Researcher: The target is a YlbF family regulator from Eubacteriales, possibly one domain of it: MNEQIKSLTEQLKAVLAESTEVKEYLAARDAYMTDSELITLVNEYNVQSQVYDTESAKPEPDQLLLTSIRARVEEVYNKITENAHAKAFAEKESAVAAIYNEIYDTLQSIVVPEHHHDHDHSCGGDCCSCSGCH

The starting binder is a nanobody: QVQLQESGGGLVQAGGSLRLSCAASGSISNFGFMGWYRQAPGKQREFVAISFGLIENYAGSVKGRFTISRDNAKNTVYLQMNSLEPEDTAVYYCNVRRRGGDYWGQGTQVTVSA

Predicted complex (target, then binder):
């Protein structure tokens, strides 16, 4: 890698590492990974799924048991997705992803010819491409 | 509707390593559970690894040898398999579970020779 490019890449990394978005992402990640409720719920989801798979593979599966397990798995899934740390992590992950996508799109424009990408005009004047609106 | 495509299977000698990939048709940051399962000939499909984001769980027989990971920018989940043994021979399936769907890939064959 060219030395100038390497130096600029390290500077970009340093700026990103100090950004609010990355700092908040890392904090939300830690809270998410150490949440004992989430760890317990993920473990239960896995155990219940294995019980379901075992029963389903029997020659004559107990359909009432399968229905009960599926209902419990759905309940556990809902508790996971409603957990405050899980929601915060997903939100902060999306914010960081948006930054990385902007960087990627900027760099991609070097080798991919620019097309009409009307961020200021949503399909106005017969522009057929609404991709990238927002 | 999520479509999943596994790759990276093949023939490897015992003690070797393989990395399986599962490409998803949508952003995996919106997926609930990502998992790997396997099915050997004449056996039931069995659990290998599962993750919800970065929270991971492994089957006892692969713990310490296999690692699940994800790359949200590429919409891809991975299974790194080290110290492979003949007993690891199976078709490996990628799985995504979320509200509204339980999605499976078509599988990739892993064969570990003695």
């Amino acid at each position: 890698m060219n030395e100038q490019i390497k130096s600029l890449t390290e500077q970009l990394k340093a700026v990103l590492a100090e950004s609010t978005e990355v700092k908040e992402y890392l904090a939300a990640r830690d809270a998410y990974m150490t949440d004992s409720e989430l760890i317990t719920l993920v473990n239960e989801y896995n155990v219940q799924s294995q019980v379901y798979d075992t029963e389903s593979a029997k020659p004559e599966p107990d359909q009432l048991l399968l229905t009960s397990i599926r209902a419990r798995v759905e309940e556990v899934y809902n508790k996971i997705t409603e957990n405050a740390h899980a929601k915060a992590f997903a939100e902060k992950e999306s914010a960081v992803a948006a930054i990385y996508n902007e960087i990627y799109d900027t760099l991609q424009s070097i080798v991919v010819p620019e097309h009409h990408h009307d961020h200021d005009h949503s399909c106005g004047g017969d522009c057929c491409s609404c991709s990238g609106c927002h | 509707q999520v479509q999943l495509q596994e790759s990276g299977g093949g023939l490897v000698q015992a003690g070797g390593s393989l990395r399986l990939s599962c490409a998803a048709s949508g952003s995996i940051s919106n997926f609930g559970f990502m998992g790997w399962y396997r099915q050997a000939p004449g056996k039931q499909r069995e659990f290998v690894a599962i993750s919800f984001g970065l929270i991971e769980n492994y089957a006892g027989s692969v713990k310490g040898r296999f690692t699940i990971s994800r790359d949200n920018a590429k919409n891809t989940v991975y299974l790194q398999m080290n110290s492979l043994e003949p007993e690891d021979t199976a078709v490996y399936y990628c799985n995504v579970r979320r509200r509204g769907g339980d999605y499976w890939g078509q599988g990739t064959q892993v064969t570990v020779s003695a």

How does it sit, with each chain numbered sequentially?

Modeller: Every structure and outcome here is a model's prediction, with no binding measured. The nanobody lies against target helices. Its CDR1 residue Phe33 and CDR2 residues Phe52 and Ile55 cover a hydrophobic patch formed by the target's Tyr32, Leu38, Val42, Tyr45, Tyr77 and Ile80. Framework Phe47 meets target Asn46 and Gln50, while CDR3 presents three consecutive arginines.

Researcher: What does N57E/R99Y do in the first trial?

Modeller: It ranks worse than the start. Binder Asn57 hydrogen-bonds to target Asn43, while Arg99 in CDR3 forms a salt bridge with target Glu74, hydrogen-bonds to Asn78 and leans on Tyr77. The variant cannot be placed reliably. Tyrosine cannot replace that salt bridge, but either mutation could be responsible.

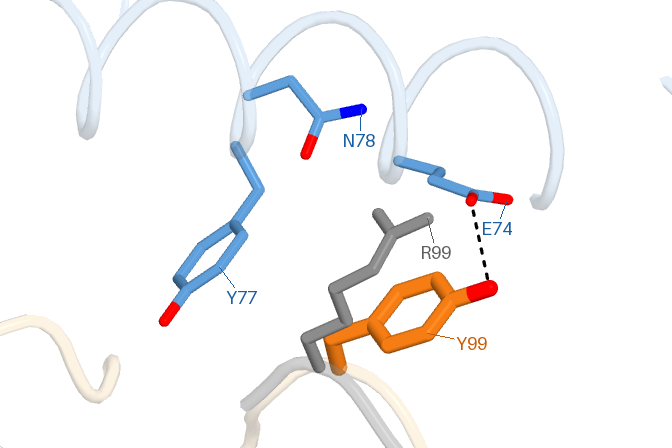
R99Y near target Glu74, Tyr77 and Asn78, with the old side chain gray, the new one orange and target residues blue. In every panel, a dashed line is a polar contact in that particular model; only those that persist from model to model count as bonds in the text.

Researcher: And R98S/R99E, both in CDR3?

Modeller: That is a predicted loss. Both arginines rest against target Tyr77 in the starting design, and without them the pose is uncertain. Serine offers little surface to that ring, and Glu99 could repel target Glu74.

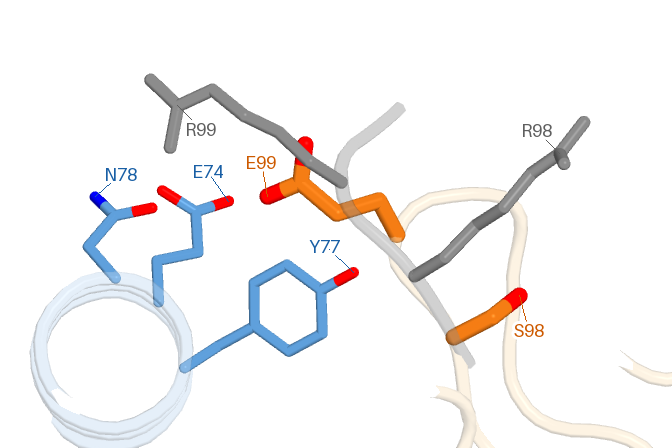
R98S/R99E with target Glu74, Tyr77 and Asn78.

Researcher: How does F33I/G53A fare?

Modeller: It underperforms in silico, with no dependable pose. The binder's Phe33 spans target Val42, Tyr45, Tyr77 and Ile80, and isoleucine may be too short to do the same. Gly53 only grazes target Tyr32, although alanine there might restrict the CDR2 turn.

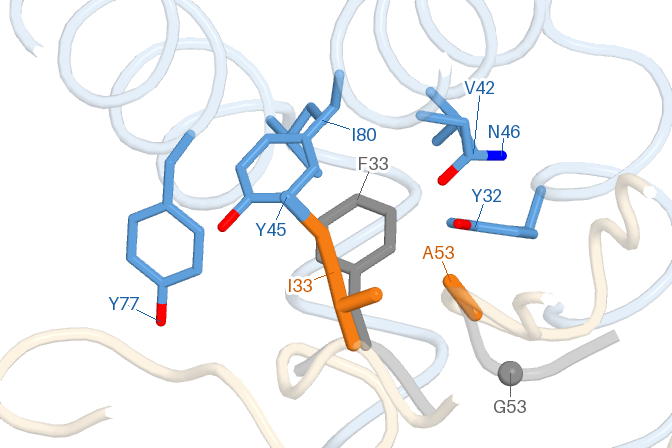
F33I/G53A with target Tyr32, Val42, Tyr45, Tyr77 and Ile80.

Researcher: What about S29M/I55V?

Modeller: The predicted loss is large. Binder Ser29 in CDR1 has no lasting contact, whereas Ile55 nestles among target Tyr32, Leu38 and Val42. Valine is one carbon smaller and may fill that space less well, though the variant's placement is too doubtful to confirm it.

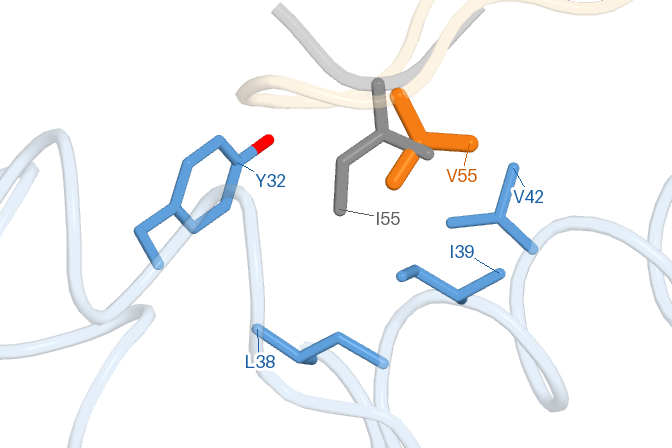
I55V overlaid near target Tyr32, Leu38, Ile39 and Val42.

Researcher: And I55V/N57L, within CDR2?

Modeller: This ranks far worse than the start, and its pose is unreliable. Besides shortening binder Ile55, it replaces Asn57 with a side chain that cannot hydrogen-bond to target Asn43. Two large losses sharing I55V suggest that isoleucine matters, without isolating it.

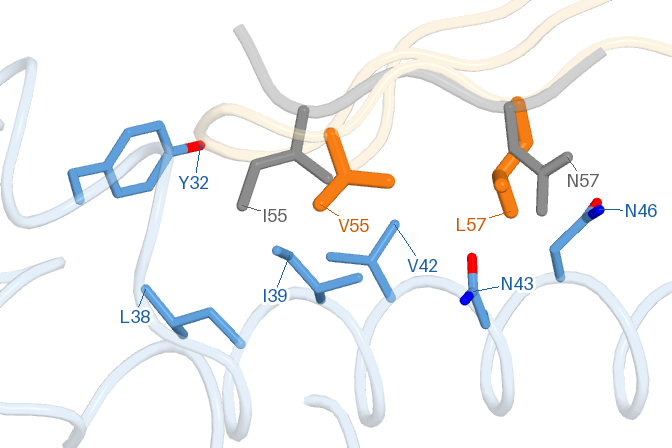
I55V/N57L overlaid near target Tyr32, Leu38, Val42, Asn43 and Asn46.

Researcher: What happens with F52V/L54A in the same loop?

Modeller: It brings a large predicted gain and becomes the best design so far. Binder Val52 retains the backbone hydrogen bond to target Tyr32 and the contacts with Val42 and Ile80, giving up phenylalanine's packing against Tyr32. Like leucine, Ala54 touches target Arg29 and Phe89, but it trades Met33 for Tyr32. Elsewhere, binder Phe33 leaves target Val42, and Arg98 leaves Tyr77. Since contacts mostly diminish, I infer that the smaller pair lets CDR2 seat more comfortably.

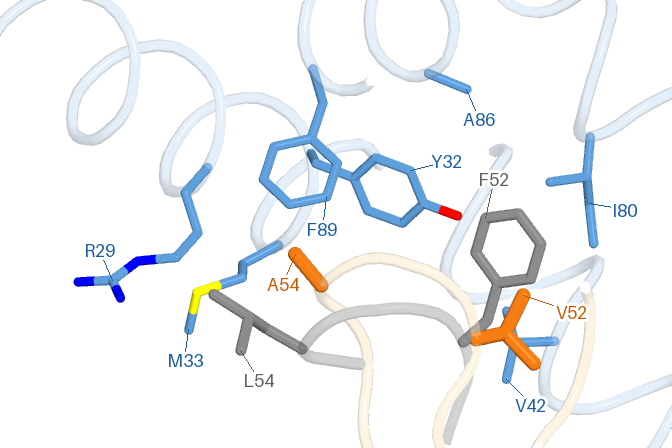
F52V/L54A with target Arg29, Tyr32, Met33, Val42, Ile80 and Phe89.

Researcher: Building on that, what does R98T/G100P do?

Modeller: It is predicted to be harmful. Neither CDR3 position holds a consistent target contact before or after, so the contacts do not explain the loss.

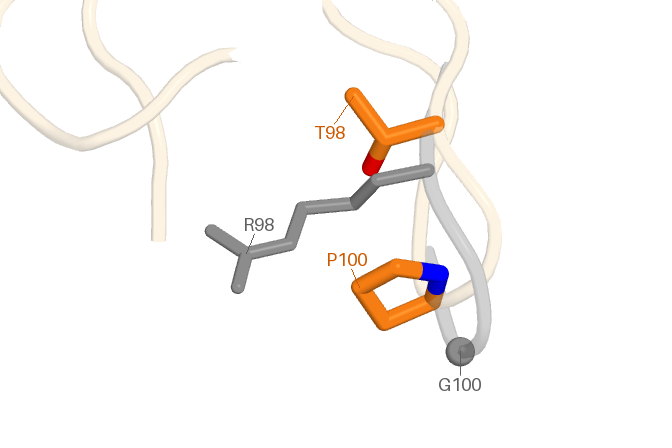
R98T/G100P, with no target residue near enough to draw.

Researcher: And N57Q/G100P?

Modeller: This outperforms the best design so far in silico, and both mutations carry forward. The pose shifts. Binder Gln57, longer than asparagine, hydrogen-bonds to target Asn46 instead of Asn43. Pro100 now lies against target Ser49, Tyr52 and Val73, with a backbone hydrogen bond to target Arg70, while binder Arg99 loses Tyr77 and Asn78. Proline may stiffen CDR3 usefully, but it also appears in the previous loss, so its effect seems to depend on the accompanying mutation.

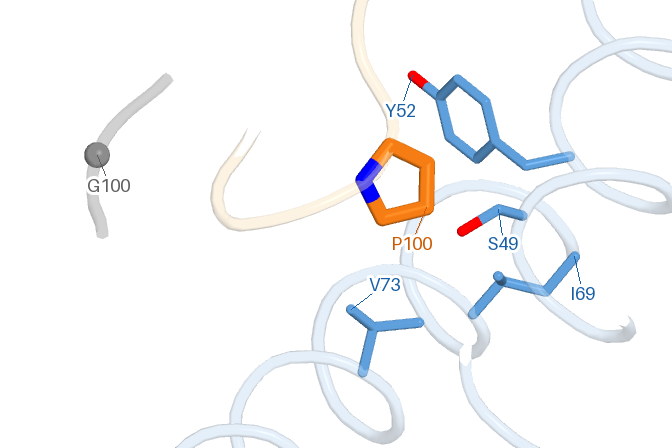
G100P in an overlay with target Ser49, Tyr52, Ile69 and Val73.

Researcher: How does R97S/G101A compare?

Modeller: It is expected to reduce affinity sharply. In the best design so far, binder Arg97 forms a salt bridge with target Asp53, and Gly101 brushes target Tyr52 and Arg70. The variant has no trustworthy pose. Serine lacks arginine's charge and reach, and alanine could also constrain CDR3.

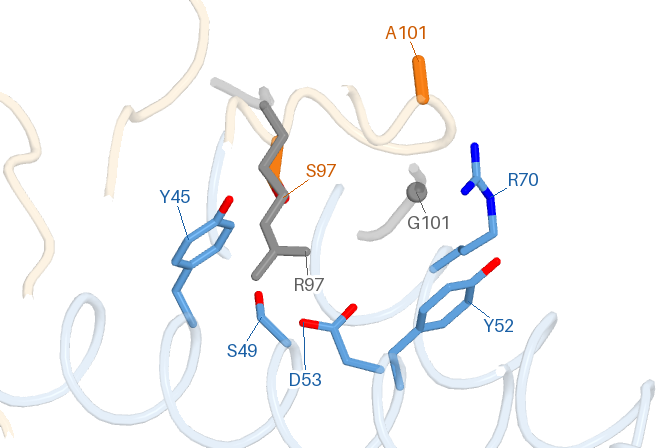
R97S/G101A overlaid near target Tyr45, Ser49, Tyr52, Asp53 and Arg70.

Researcher: What about Q57D/R97N?

Modeller: The predicted loss is large, and the binding position is unresolved. Binder Asn97 is polar but cannot form a salt bridge with target Asp53. Asp57 is shorter than glutamine and negatively charged, which may spoil the hydrogen bond to target Asn46.

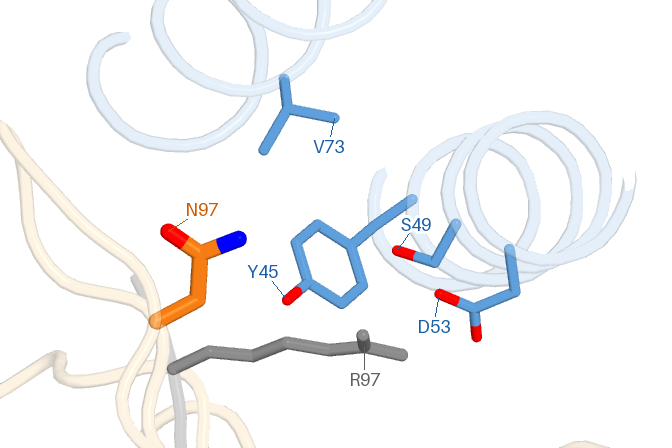
R97N with target Tyr45, Ser49, Asp53 and Val73.

Researcher: And Q57D/R97M?

Modeller: It ranks far worse than the best design so far, again without a credible pose. Methionine has much of arginine's length but no charge to offer target Asp53. All three replacements of binder Arg97 accompany large losses, suggesting that its charged tip matters, although two share Q57D.

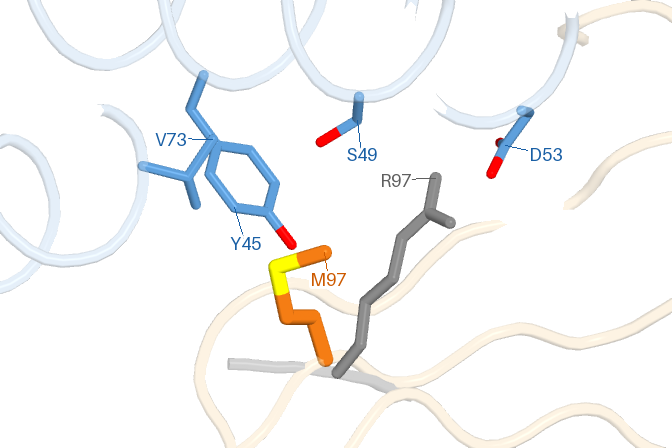
R97M overlaid near target Tyr45, Ser49, Asp53 and Val73.

Researcher: What does V52W/P100M do?

Modeller: It underperforms by a wide margin in silico. Binder Trp52 keeps valine's contacts and adds packing against target Tyr32, while Met100 loses all of proline's. Binder Phe33 regains target Val42, and Arg99 regains Tyr77 and Asn78. This resembles the starting arrangement, so bulk in CDR2, a looser CDR3 or both may undo the earlier gains.

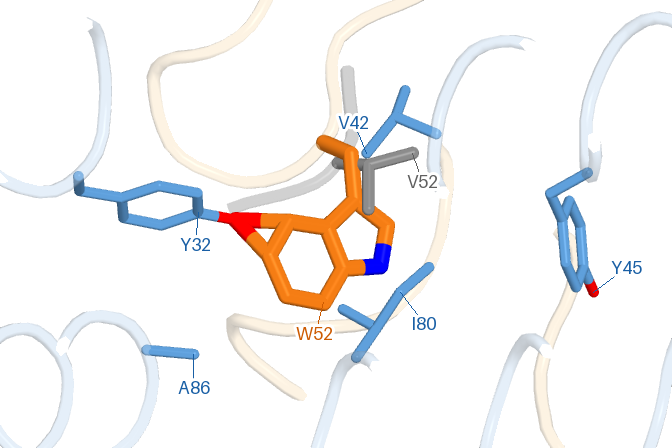
V52W with target Tyr32, Val42, Tyr45, Ile80 and Ala86.

Researcher: How about N30S/R99G?

Modeller: It is predicted to be helpful and becomes the best design so far. In CDR1, Ser30 lightly touches target Ala90 and Glu93, where asparagine had no regular contact. Binder Arg99 had a salt bridge with target Glu74 and touched Val73, but also sat against the like-charged target Arg70. Gly99 instead makes a backbone hydrogen bond to target Tyr77. Binder Arg45 gains a salt bridge with target Asp53 and Arg97 reaches Val73, while Pro100 loses target Tyr52, Arg70 and Val73.

Relieving repulsion and freeing the backbone may outweigh those losses, though Ser30 could contribute. The earlier Tyr99 and Glu99 variants had bulkier side chains, different partner mutations and a different parent pose.

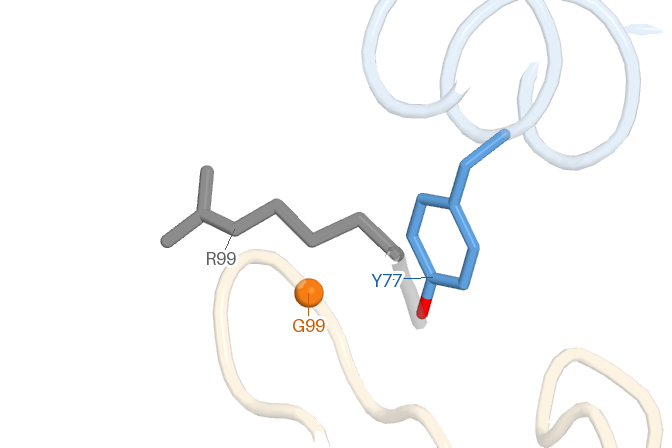
R99G in an overlay with target Tyr77.

Researcher: From there, what does V52P/G53A do?

Modeller: It gives a large predicted loss and an uncertain pose. Proline could distort the binder backbone where Val52 hydrogen-bonds to target Tyr32. Gly53 only skims target Tyr32 and Phe89, but both variants containing G53A lose, so its flexibility may matter.

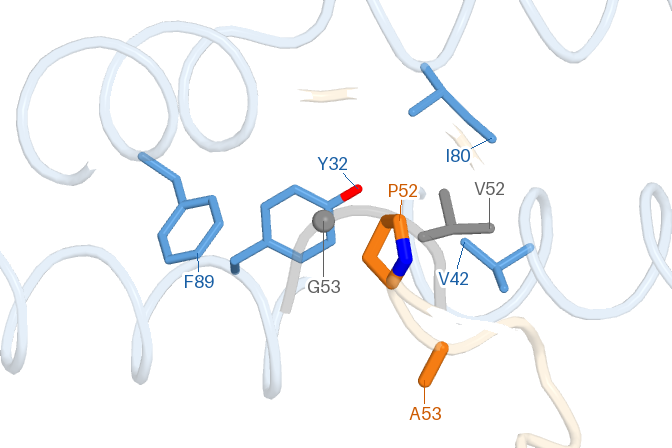
V52P/G53A overlaid near target Tyr32, Val42, Ile80 and Phe89.

Researcher: And F31L/A54W?

Modeller: Affinity is expected to fall steeply. Binder Phe31 in CDR1 covers target Thr81, Ala86, Lys87 and Ala90, a surface that leucine may cover less fully. Ala54 fits against target Arg29, Tyr32 and Phe89, where tryptophan may be too large. With no reliable pose, both explanations are tentative.

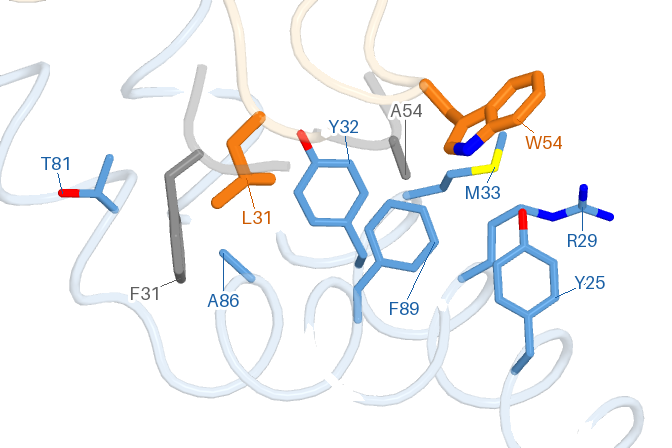
F31L/A54W with target Arg29, Tyr32, Thr81, Ala86 and Phe89.

Researcher: What about F31D/V52Y?

Modeller: That ranks far worse. Binder Asp31 abandons the phenylalanine's patch and just grazes target Tyr77, plausibly because a small charged group suits that largely nonpolar surface poorly. Tyr52 keeps valine's contacts and adds packing against target Tyr32. Binder Phe33 gains target Val42, Gln57 touches Asn43, and Arg97 moves its hydrogen bond from Tyr45 to Ser49. However, the salt bridges from binder Arg45 to target Asp53 and from binder Arg70 to target Glu93 both disappear.

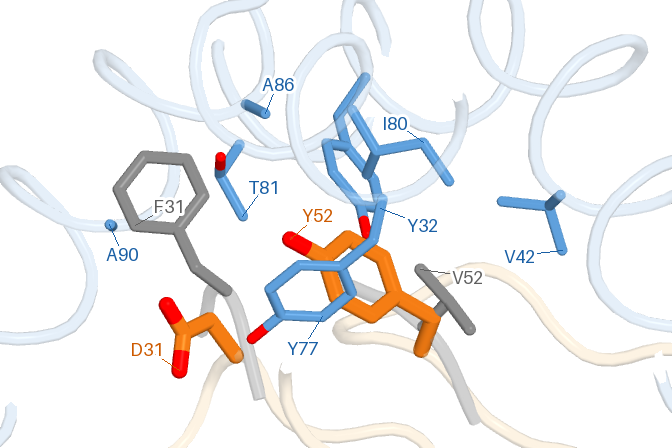
F31D/V52Y with target Tyr32, Val42, Tyr77, Ile80, Thr81, Ala86 and Ala90.

Researcher: Which design is best overall?

Modeller: The one combining F52V/L54A, N57Q/G100P and N30S/R99G. It ranks far better than the start, and its interface is predicted with confidence.

Its sequence is: QVQLQESGGGLVQAGGSLRLSCAASGSISSFGFMGWYRQAPGKQREFVAISVGAIEQYAGSVKGRFTISRDNAKNTVYLQMNSLEPEDTAVYYCNVRRGPGDYWGQGTQVTVSA

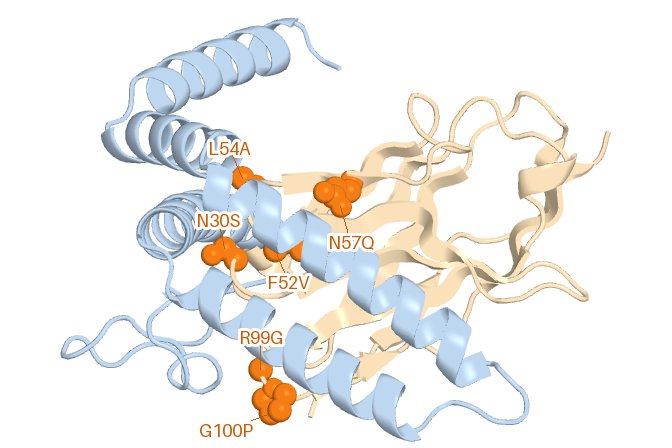
The whole final complex, with the target pale blue, the binder pale orange and side chains that differ from the start as orange spheres.

Researcher: What does this target want from a binder?

Modeller: The predictions favor a hydrophobic center with carefully sized side chains, though paired mutations leave individual contributions uncertain. In CDR1, they favor aromatic rings: Phe31 against target Thr81, Ala86, Lys87 and Ala90, and Phe33 against Tyr45, Tyr77 and Ile80. In CDR2, they favor compact Val52, Gly53 and Ala54 around target Tyr32, with Ile55 reaching Leu38, Ile39 and Val42. Binder Phe47 and Ile50 flank target Asn46, which hydrogen-bonds to the neutral amide of Gln57.

In CDR3, the favored design has long, charged Arg97 lying along target Tyr45, Val73 and Tyr77 and hydrogen-bonding to Tyr45, then Gly99 bonding to Tyr77 through its backbone, followed by Pro100. Around the edge, framework Arg45 pairs with target Asp53, and framework Arg70 and Asn72 engage target Glu93.

The predictions disfavor variants with aromatics or proline at binder position 52, bulk at 54, smaller side chains at 31, 33 or 55, an acid or leucine at 57, or a replacement for Arg97.